The target is an anti-sigma factor antagonist from Streptomycetaceae, possibly a single domain of the protein.

Target sequence: MPQPQLTVHRQDRGNRALITLAGEIDLESAPLVRLSLEQCLRDGIRAIDIDLTHVTFCDCSGLNAFLLAAQQTTAVGGTLRLHHPPPMLARMLDLIGPPAALVPVSPDGPVALVPVLSGDKP

Starting design, a 72-residue minibinder: SEWERRYEERLERFRELIEELSREFGVNVKAQADFLEKLSEVPPGREEEYEEVLEEVIRLLERRIEKRRRRQ

Structure prediction before any mutation:
Amino acid sequence: MPQPQLTVHRQDRGNRALITLAGEIDLESAPLVRLSLEQCLRDGIRAIDIDLTHVTFCDCSGLNAFLLAAQQTTAVGGTLRLHHPPPMLARMLDLIGPPAALVPVSPDGPVALVPVLSGDKP
Amino acid sequence: SEWERRYEERLERFRELIEELSREFGVNVKAQADFLEKLSEVPPGREEEYEEVLEEVIRLLERRIEKRRRRQ
Repeated sequence: MPQPQLTVHRQDRGNRALITLAGEIDLESAPLVRLSLEQCLRDGIRAIDIDLTHVTFCDCSGLNAFLLAAQQTTAVGGTLRLHHPPPMLARMLDLIGPPAALVPVSPDGPVALVPVLSGDKP
Repeated sequence: SEWERRYEERLERFRELIEELSREFGVNVKAQADFLEKLSEVPPGREEEYEEVLEEVIRLLERRIEKRRRRQ
């Protein structure tokens, strides 16, 4: 009860995981997001769905954690999907462009966070 | 232009907040500094979009600092 700034709940189904985040993602809590997603990949998860419905705050630290997770997930051939991303997170991702983009999976469903591998010139 | 001057003032505000957060609370602000650099280079035709995002990240950071002060 006292002050968990962010809660993380993980439900596995085969090689898929649903990660439910609730609360605030900032400088102090972003490492928890990063570590949780890294553990999924170490456990053999290859399809990560993140439910952001109950995330009430997400800043540049949260953005950075999701970008890193997307890169790591893609590096092992997996997918990372965001459900109900806060509009500000989506705006920040669109504004910075590569290495990531949000790709709708379906009109009303989740968006895939897809890194763009263009560290070099195209 | 008048827009560029106002935008630069808002960038300065964001930078001041980043420094305040780092100095007062001793936290790593690399993510915020990196995003400030991205906001400093506005492509032609995207001025309004950049302005809207800049104002919102300023608001978010102000809330974060206020919340941390209340915890102390």

The site on the target combines a largely hydrophobic helical surface, including Cys60, Leu63, Met88, Met92, Leu95 and Ile96, with loops bearing Leu27, Phe57 and the acidic Glu24, Asp26 and Glu28. The binder meets it mainly through helices 2 and 3.

All structures, gains, losses and neutral effects here are computed, not measured. Each variant makes one substitution in the template, the best design so far, and only improvements are carried forward.

## Variant 1: R71N

Binder Arg71, at the end of helix 3, forms a salt bridge with target Glu28. R71N is flagged as making little difference to predicted affinity. Asn71 has no steady target contact, so the bridge appears dispensable, perhaps because binder Arg68 also pairs with Glu28.

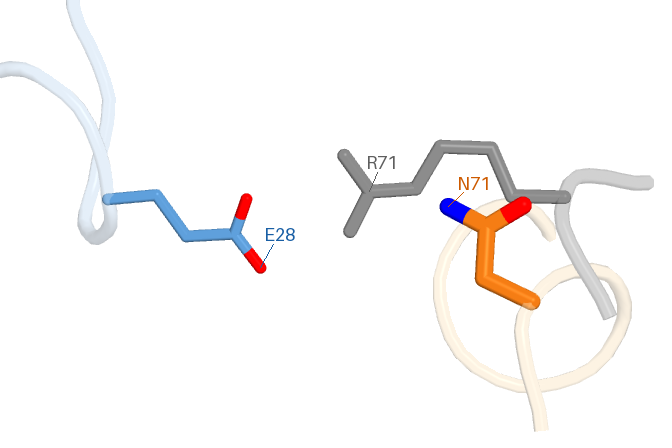
R71N beside target Glu28, with the old side chain gray, the new one orange and target residues blue. These views use one predicted model apiece and draw its polar contacts as dashes; some don't hold up in repeat predictions, and the text doesn't count them.

## Variant 2: A31I

Binder Ala31, in helix 2, rests against target Cys60 and Asn64. For A31I, the computed binding verdict is strongly unfavorable. No reliable pose emerges; a bulky, β-branched side chain may not fit where the helices approach closely.

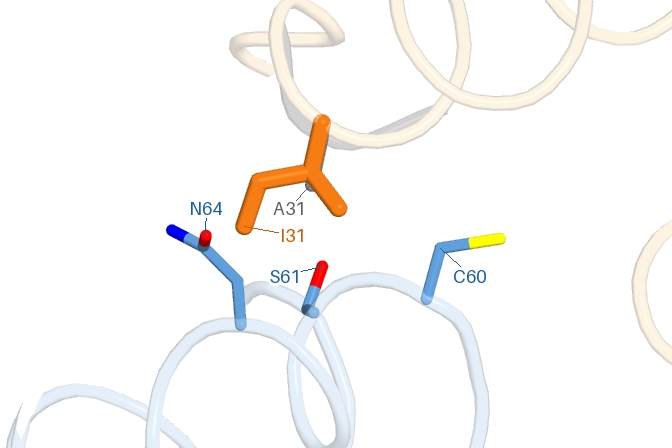
A31I overlaid on the earlier design's pose, near target Cys60, Ser61 and Asn64.

## Variant 3: R46V

Binder Arg46, in the loop before helix 3, forms a salt bridge with target Asp94. The R46V variant is predicted to bind far worse than the template. It cannot be placed confidently, which suggests that this template relies on the arginine.

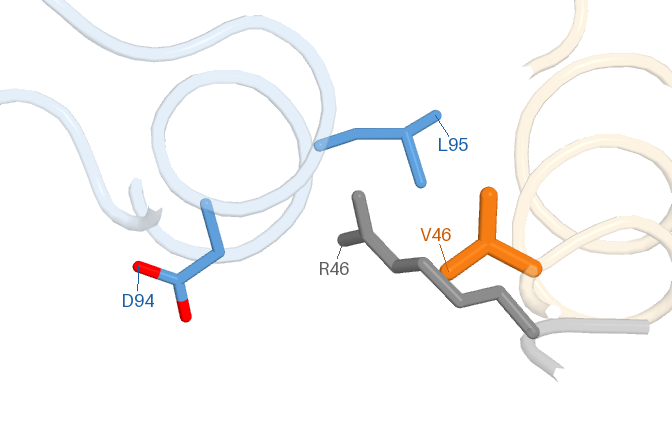
R46V with target Asp94 and Leu95.

## Variant 4: R46Y

R46Y replaces the same loop arginine, the partner of target Asp94, with an aromatic residue. With this substitution, the complex is expected to be much less stable. The pose is again uncertain, and size alone apparently cannot replace the charge in this template.

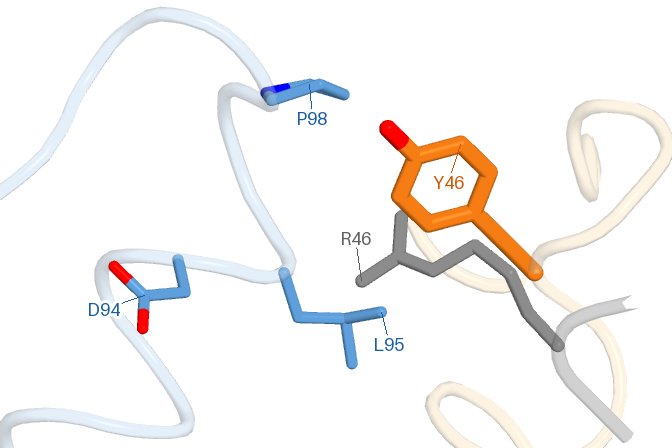
R46Y with target Asp94, Leu95 and Pro98.

## Variant 5: Y50V

Binder Tyr50, in helix 3, lies against target Leu95. Introduced into the template, Y50V produces a gain in predicted binding and is carried forward. Val50 still meets Leu95, now joined by binder Val42 and Arg46, while binder Ala31 loses target Cys60. The smaller side chain probably lets the loop close around the leucine.

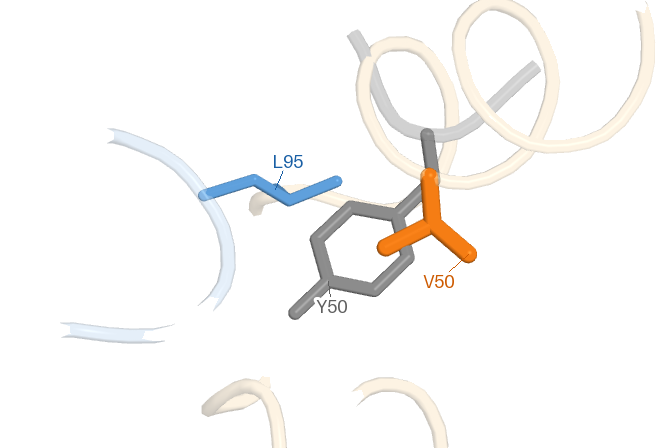
Y50V with target Leu95.

## Variant 6: A31Y

Binder Ala31, in helix 2, now touches target Asn64. After A31Y, modelled binding moves downward. Tyr31 keeps that contact, but binder Leu39 leaves target Leu95, and binder Arg46 loses a hydrogen bond to the backbone of target Asp94. As with isoleucine, extra bulk may disturb how the helix sits.

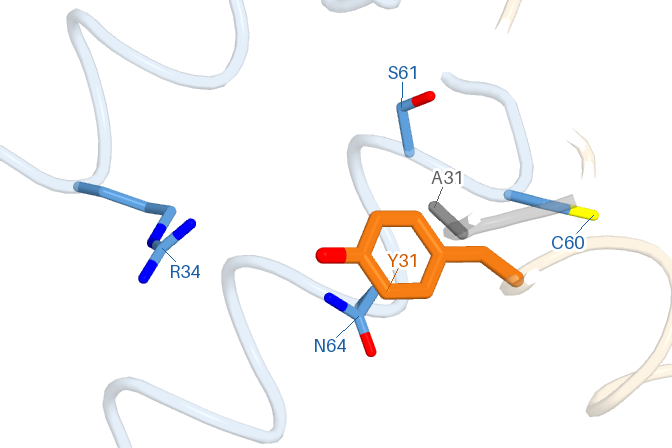
A31Y with target Arg34, Cys60, Ser61 and Asn64.

## Variant 7: L60M

Binder Leu60, in helix 3, contacts target Phe57 and Met88. L60M is flagged as a large gain in predicted affinity and joins Y50V in the template. Met60 keeps Phe57 and exchanges Met88 for target Asp59. Its flexible, unbranched chain plausibly follows this target loop better.

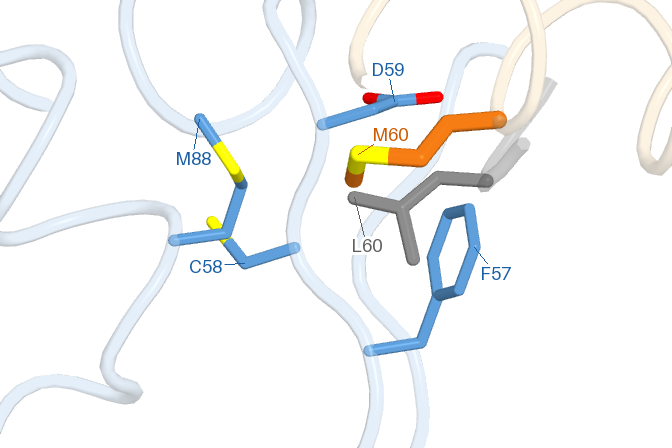
L60M with target Phe57, Cys58, Asp59 and Met88.

## Variant 8: D34L

Binder Asp34, in helix 2, only grazes target Asn64. The computed verdict on D34L is strongly unfavorable for binding. Leu34 is equally peripheral, yet binder Ala31, Lys38 and Leu39 lose target Ser61, Leu67 and Leu95, respectively. The helix may shift, but the local contacts do not explain why.

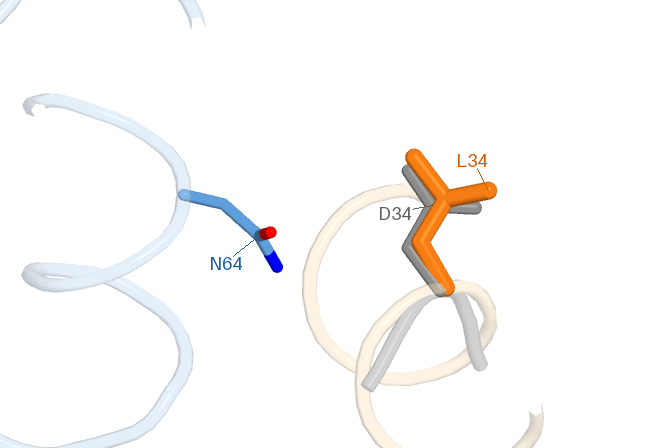
D34L with target Asn64.

## Variant 9: V50Y

V50Y restores tyrosine where binder Val50, in helix 3, meets target Leu95. This variant is predicted to bind worse than the template. Tyr50 touches Leu95, but binder Val42 no longer does, and binder Ala31 and Lys38 lose target Ser61 and Leu67. This supports the inference that the ring crowds the binder's loop.

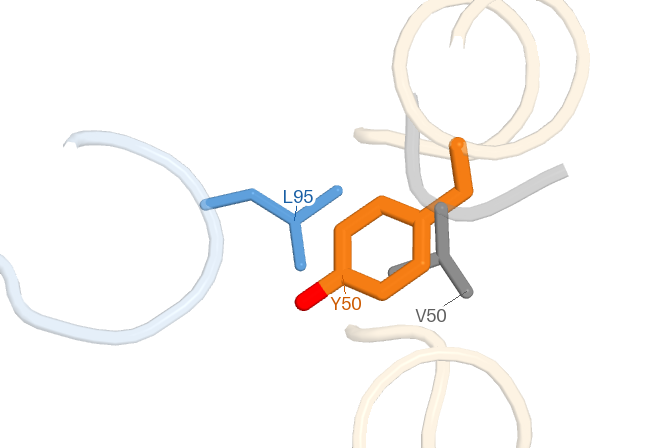
V50Y with target Leu95.

## Variant 10: F35L

Binder Phe35, in helix 2, sits among target Cys60, Leu63 and Met92. If the binder acquires F35L, the complex is expected to be far less stable. Leu35 reaches only Cys60. Binder Glu49 gains target Leu95, but binder Ala31, Lys38 and Arg64 each lose some packing. Leucine seems too small to span this hydrophobic patch.

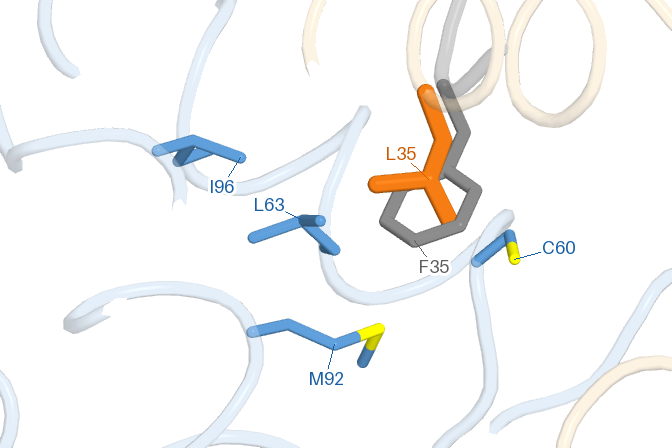
F35L with target Cys60, Leu63, Met92 and Ile96.

## Variant 11: R68L

Binder Arg68, in helix 3, lies along target Glu28 and pairs with its charge. R68L produces a loss in predicted binding. Leu68 hardly reaches Glu28, and binder Arg64 loses its bridge to target Glu24. The acidic loop probably favors a long, positive partner here.

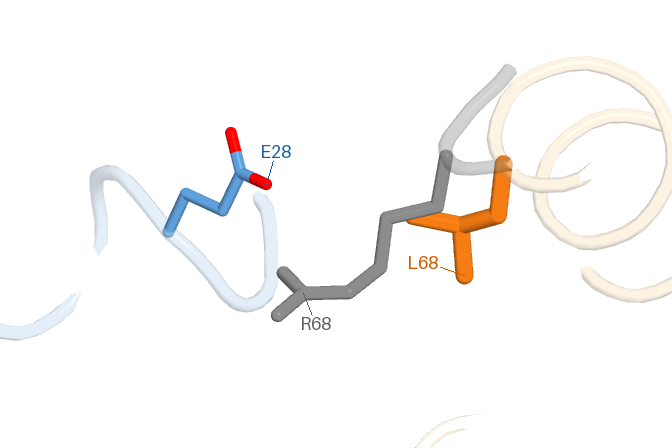
R68L with target Glu28.

## Variant 12: L39K

Binder Leu39, in helix 2, contacts target Leu95. Modelled binding falls sharply after L39K. There is no dependable pose to inspect, but placing a charge against a hydrophobic surface is a likely cost.

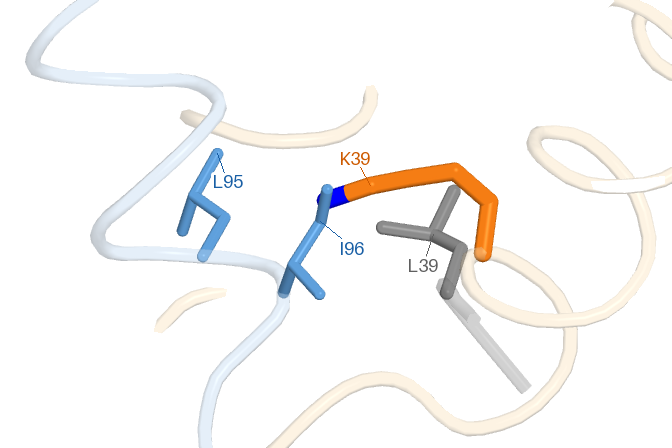
L39K with target Leu95 and Ile96.

## Variant 13: M60R

Binder Met60, in helix 3, lies against target Phe57 and Asp59. M60R is flagged as a loss in predicted affinity. Arg60 keeps Phe57 and bridges to target Glu24, while binder Arg64 loses its own Glu24 bridge and its packing against target Asp26. Farther away, binder Val53 gains target Met92 and binder Leu39 loses target Leu95. The new arginine may compete with its neighbor while sacrificing methionine's fit.

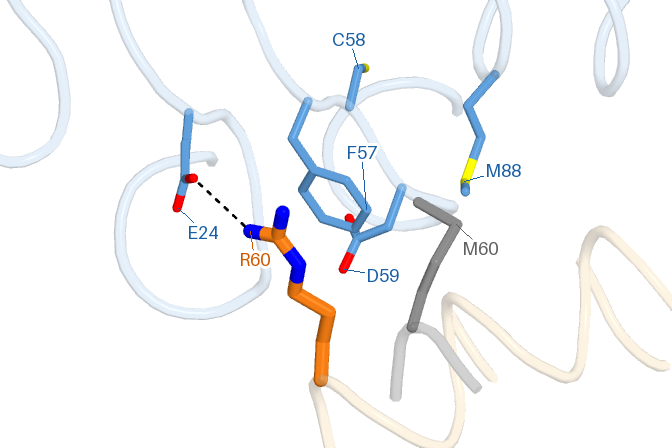
M60R with target Glu24, Phe57, Cys58, Asp59 and Met88.

## Variant 14: E49I

Binder Glu49, in helix 3, sits near the like charge of target Asp94. For E49I, the computed binding verdict is unfavorable. Ile49 reaches target Leu95, but binder Leu39 loses it, and binder Ala31 and Lys38 lose target Ser61 and Leu67. Disturbed helix 2 packing may outweigh any relief from repulsion.

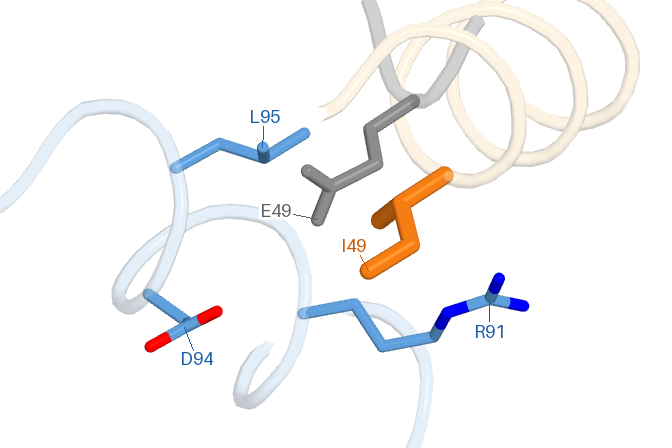
E49I with target Arg91, Asp94 and Leu95.

## Variant 15: R46Y

In the binder's loop, Arg46 now touches target Leu95 and holds target Asp94 by a salt bridge and a backbone hydrogen bond. The R46Y variant is predicted to bind about as well as the template, which stays unchanged. Tyr46 only brushes Leu95, and binder Ala31 loses target Ser61. Binder Glu49, however, leaves Asp94, bridges to target Arg91 and contacts Leu95. This compensation, in a template carrying Y50V and L60M, may explain the contrast with variant 4.

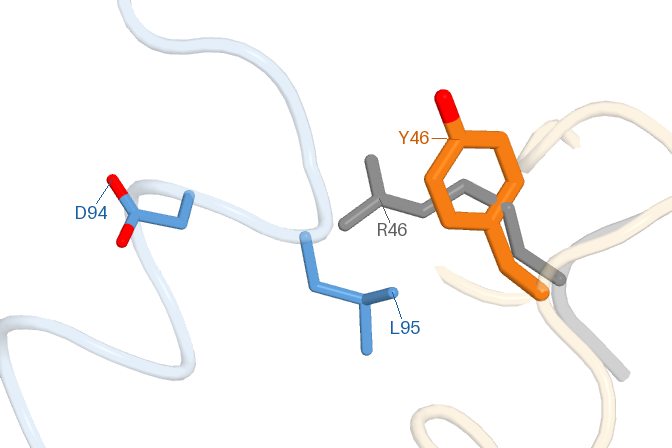
R46Y with target Asp94 and Leu95.

## Variant 16: R46F

R46F removes the same binder arginine from target Asp94 and Leu95. The complex is expected to be about as stable as before, and the substitution is not kept. Phe46 skims Leu95, binder Glu49 rearranges as in variant 15, and binder Val57 gains target Met92. The tyrosine hydroxyl appears unimportant.

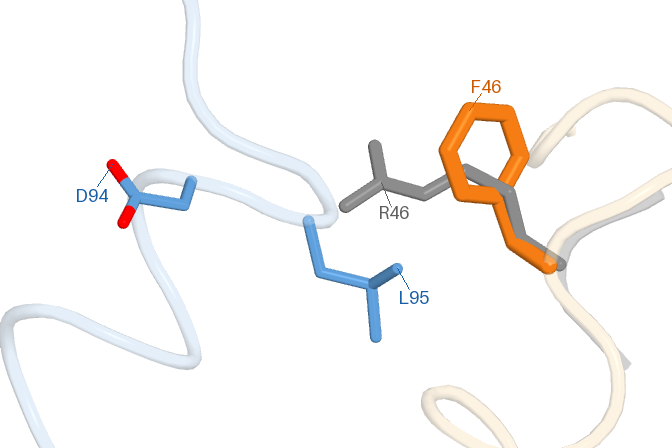
R46F with target Asp94 and Leu95.

## Variant 17: R64V

Binder Arg64, in helix 3, bridges to target Glu24 and Asp26 and rests against Asp26 and Phe57. After R64V, modelled binding moves neither clearly up nor down, so the template stands. Val64 keeps Phe57, while binder Ala31 loses target Ser61. Neighbors probably compensate: binder Arg63 engages target Glu24 and Phe57, and binder Lys67 pairs with target Asp26.

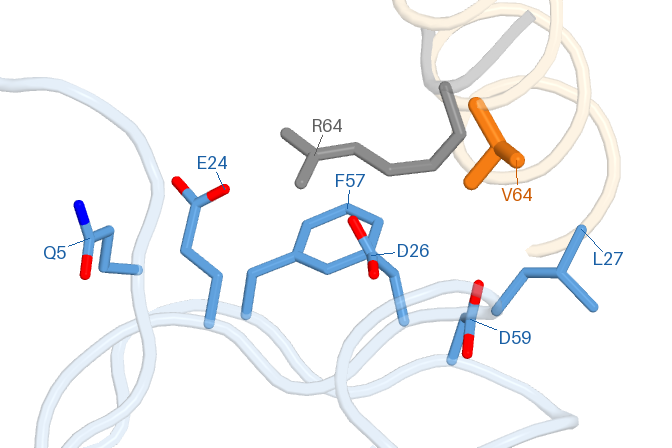
R64V with target Gln5, Glu24, Asp26, Leu27, Phe57 and Asp59.

## What the target wants

The best design carries Y50V and L60M and is predicted to bind far better than the start, with a confidently modelled interface.

Final sequence: SEWERRYEERLERFRELIEELSREFGVNVKAQADFLEKLSEVPPGREEEVEEVLEEVIRMLERRIEKRRRRQ

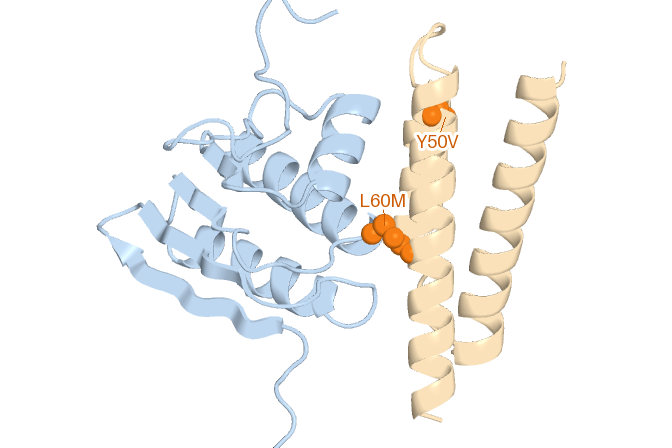
The final complex, with the target pale blue, the binder pale orange and the Y50V and L60M side chains as orange spheres.

The predictions favor a closely fitted hydrophobic center. On the binder, that means aromatic Phe35 against target Cys60, Leu63 and Met92, nonpolar Leu39 and compact Val50 around target Leu95, and flexible Met60 beside target Phe57. Binder position 31 does best small. Bulk at 31 or 50, a smaller side chain at 35 and positive charge at 39 or 60 are all disfavored.

Around that center, the predictions favor basic residues facing the target's acidic loop, especially binder Arg68. Binder Arg64 and Arg71 each tolerate the replacement tried, while Arg46 tolerates aromatic residues in the improved template, though tyrosine there is costly in the starting one. Binder Asp34 and Glu49 are best left acidic on this evidence: their contacts look marginal or repulsive, yet hydrophobic substitutions at both lower predicted binding.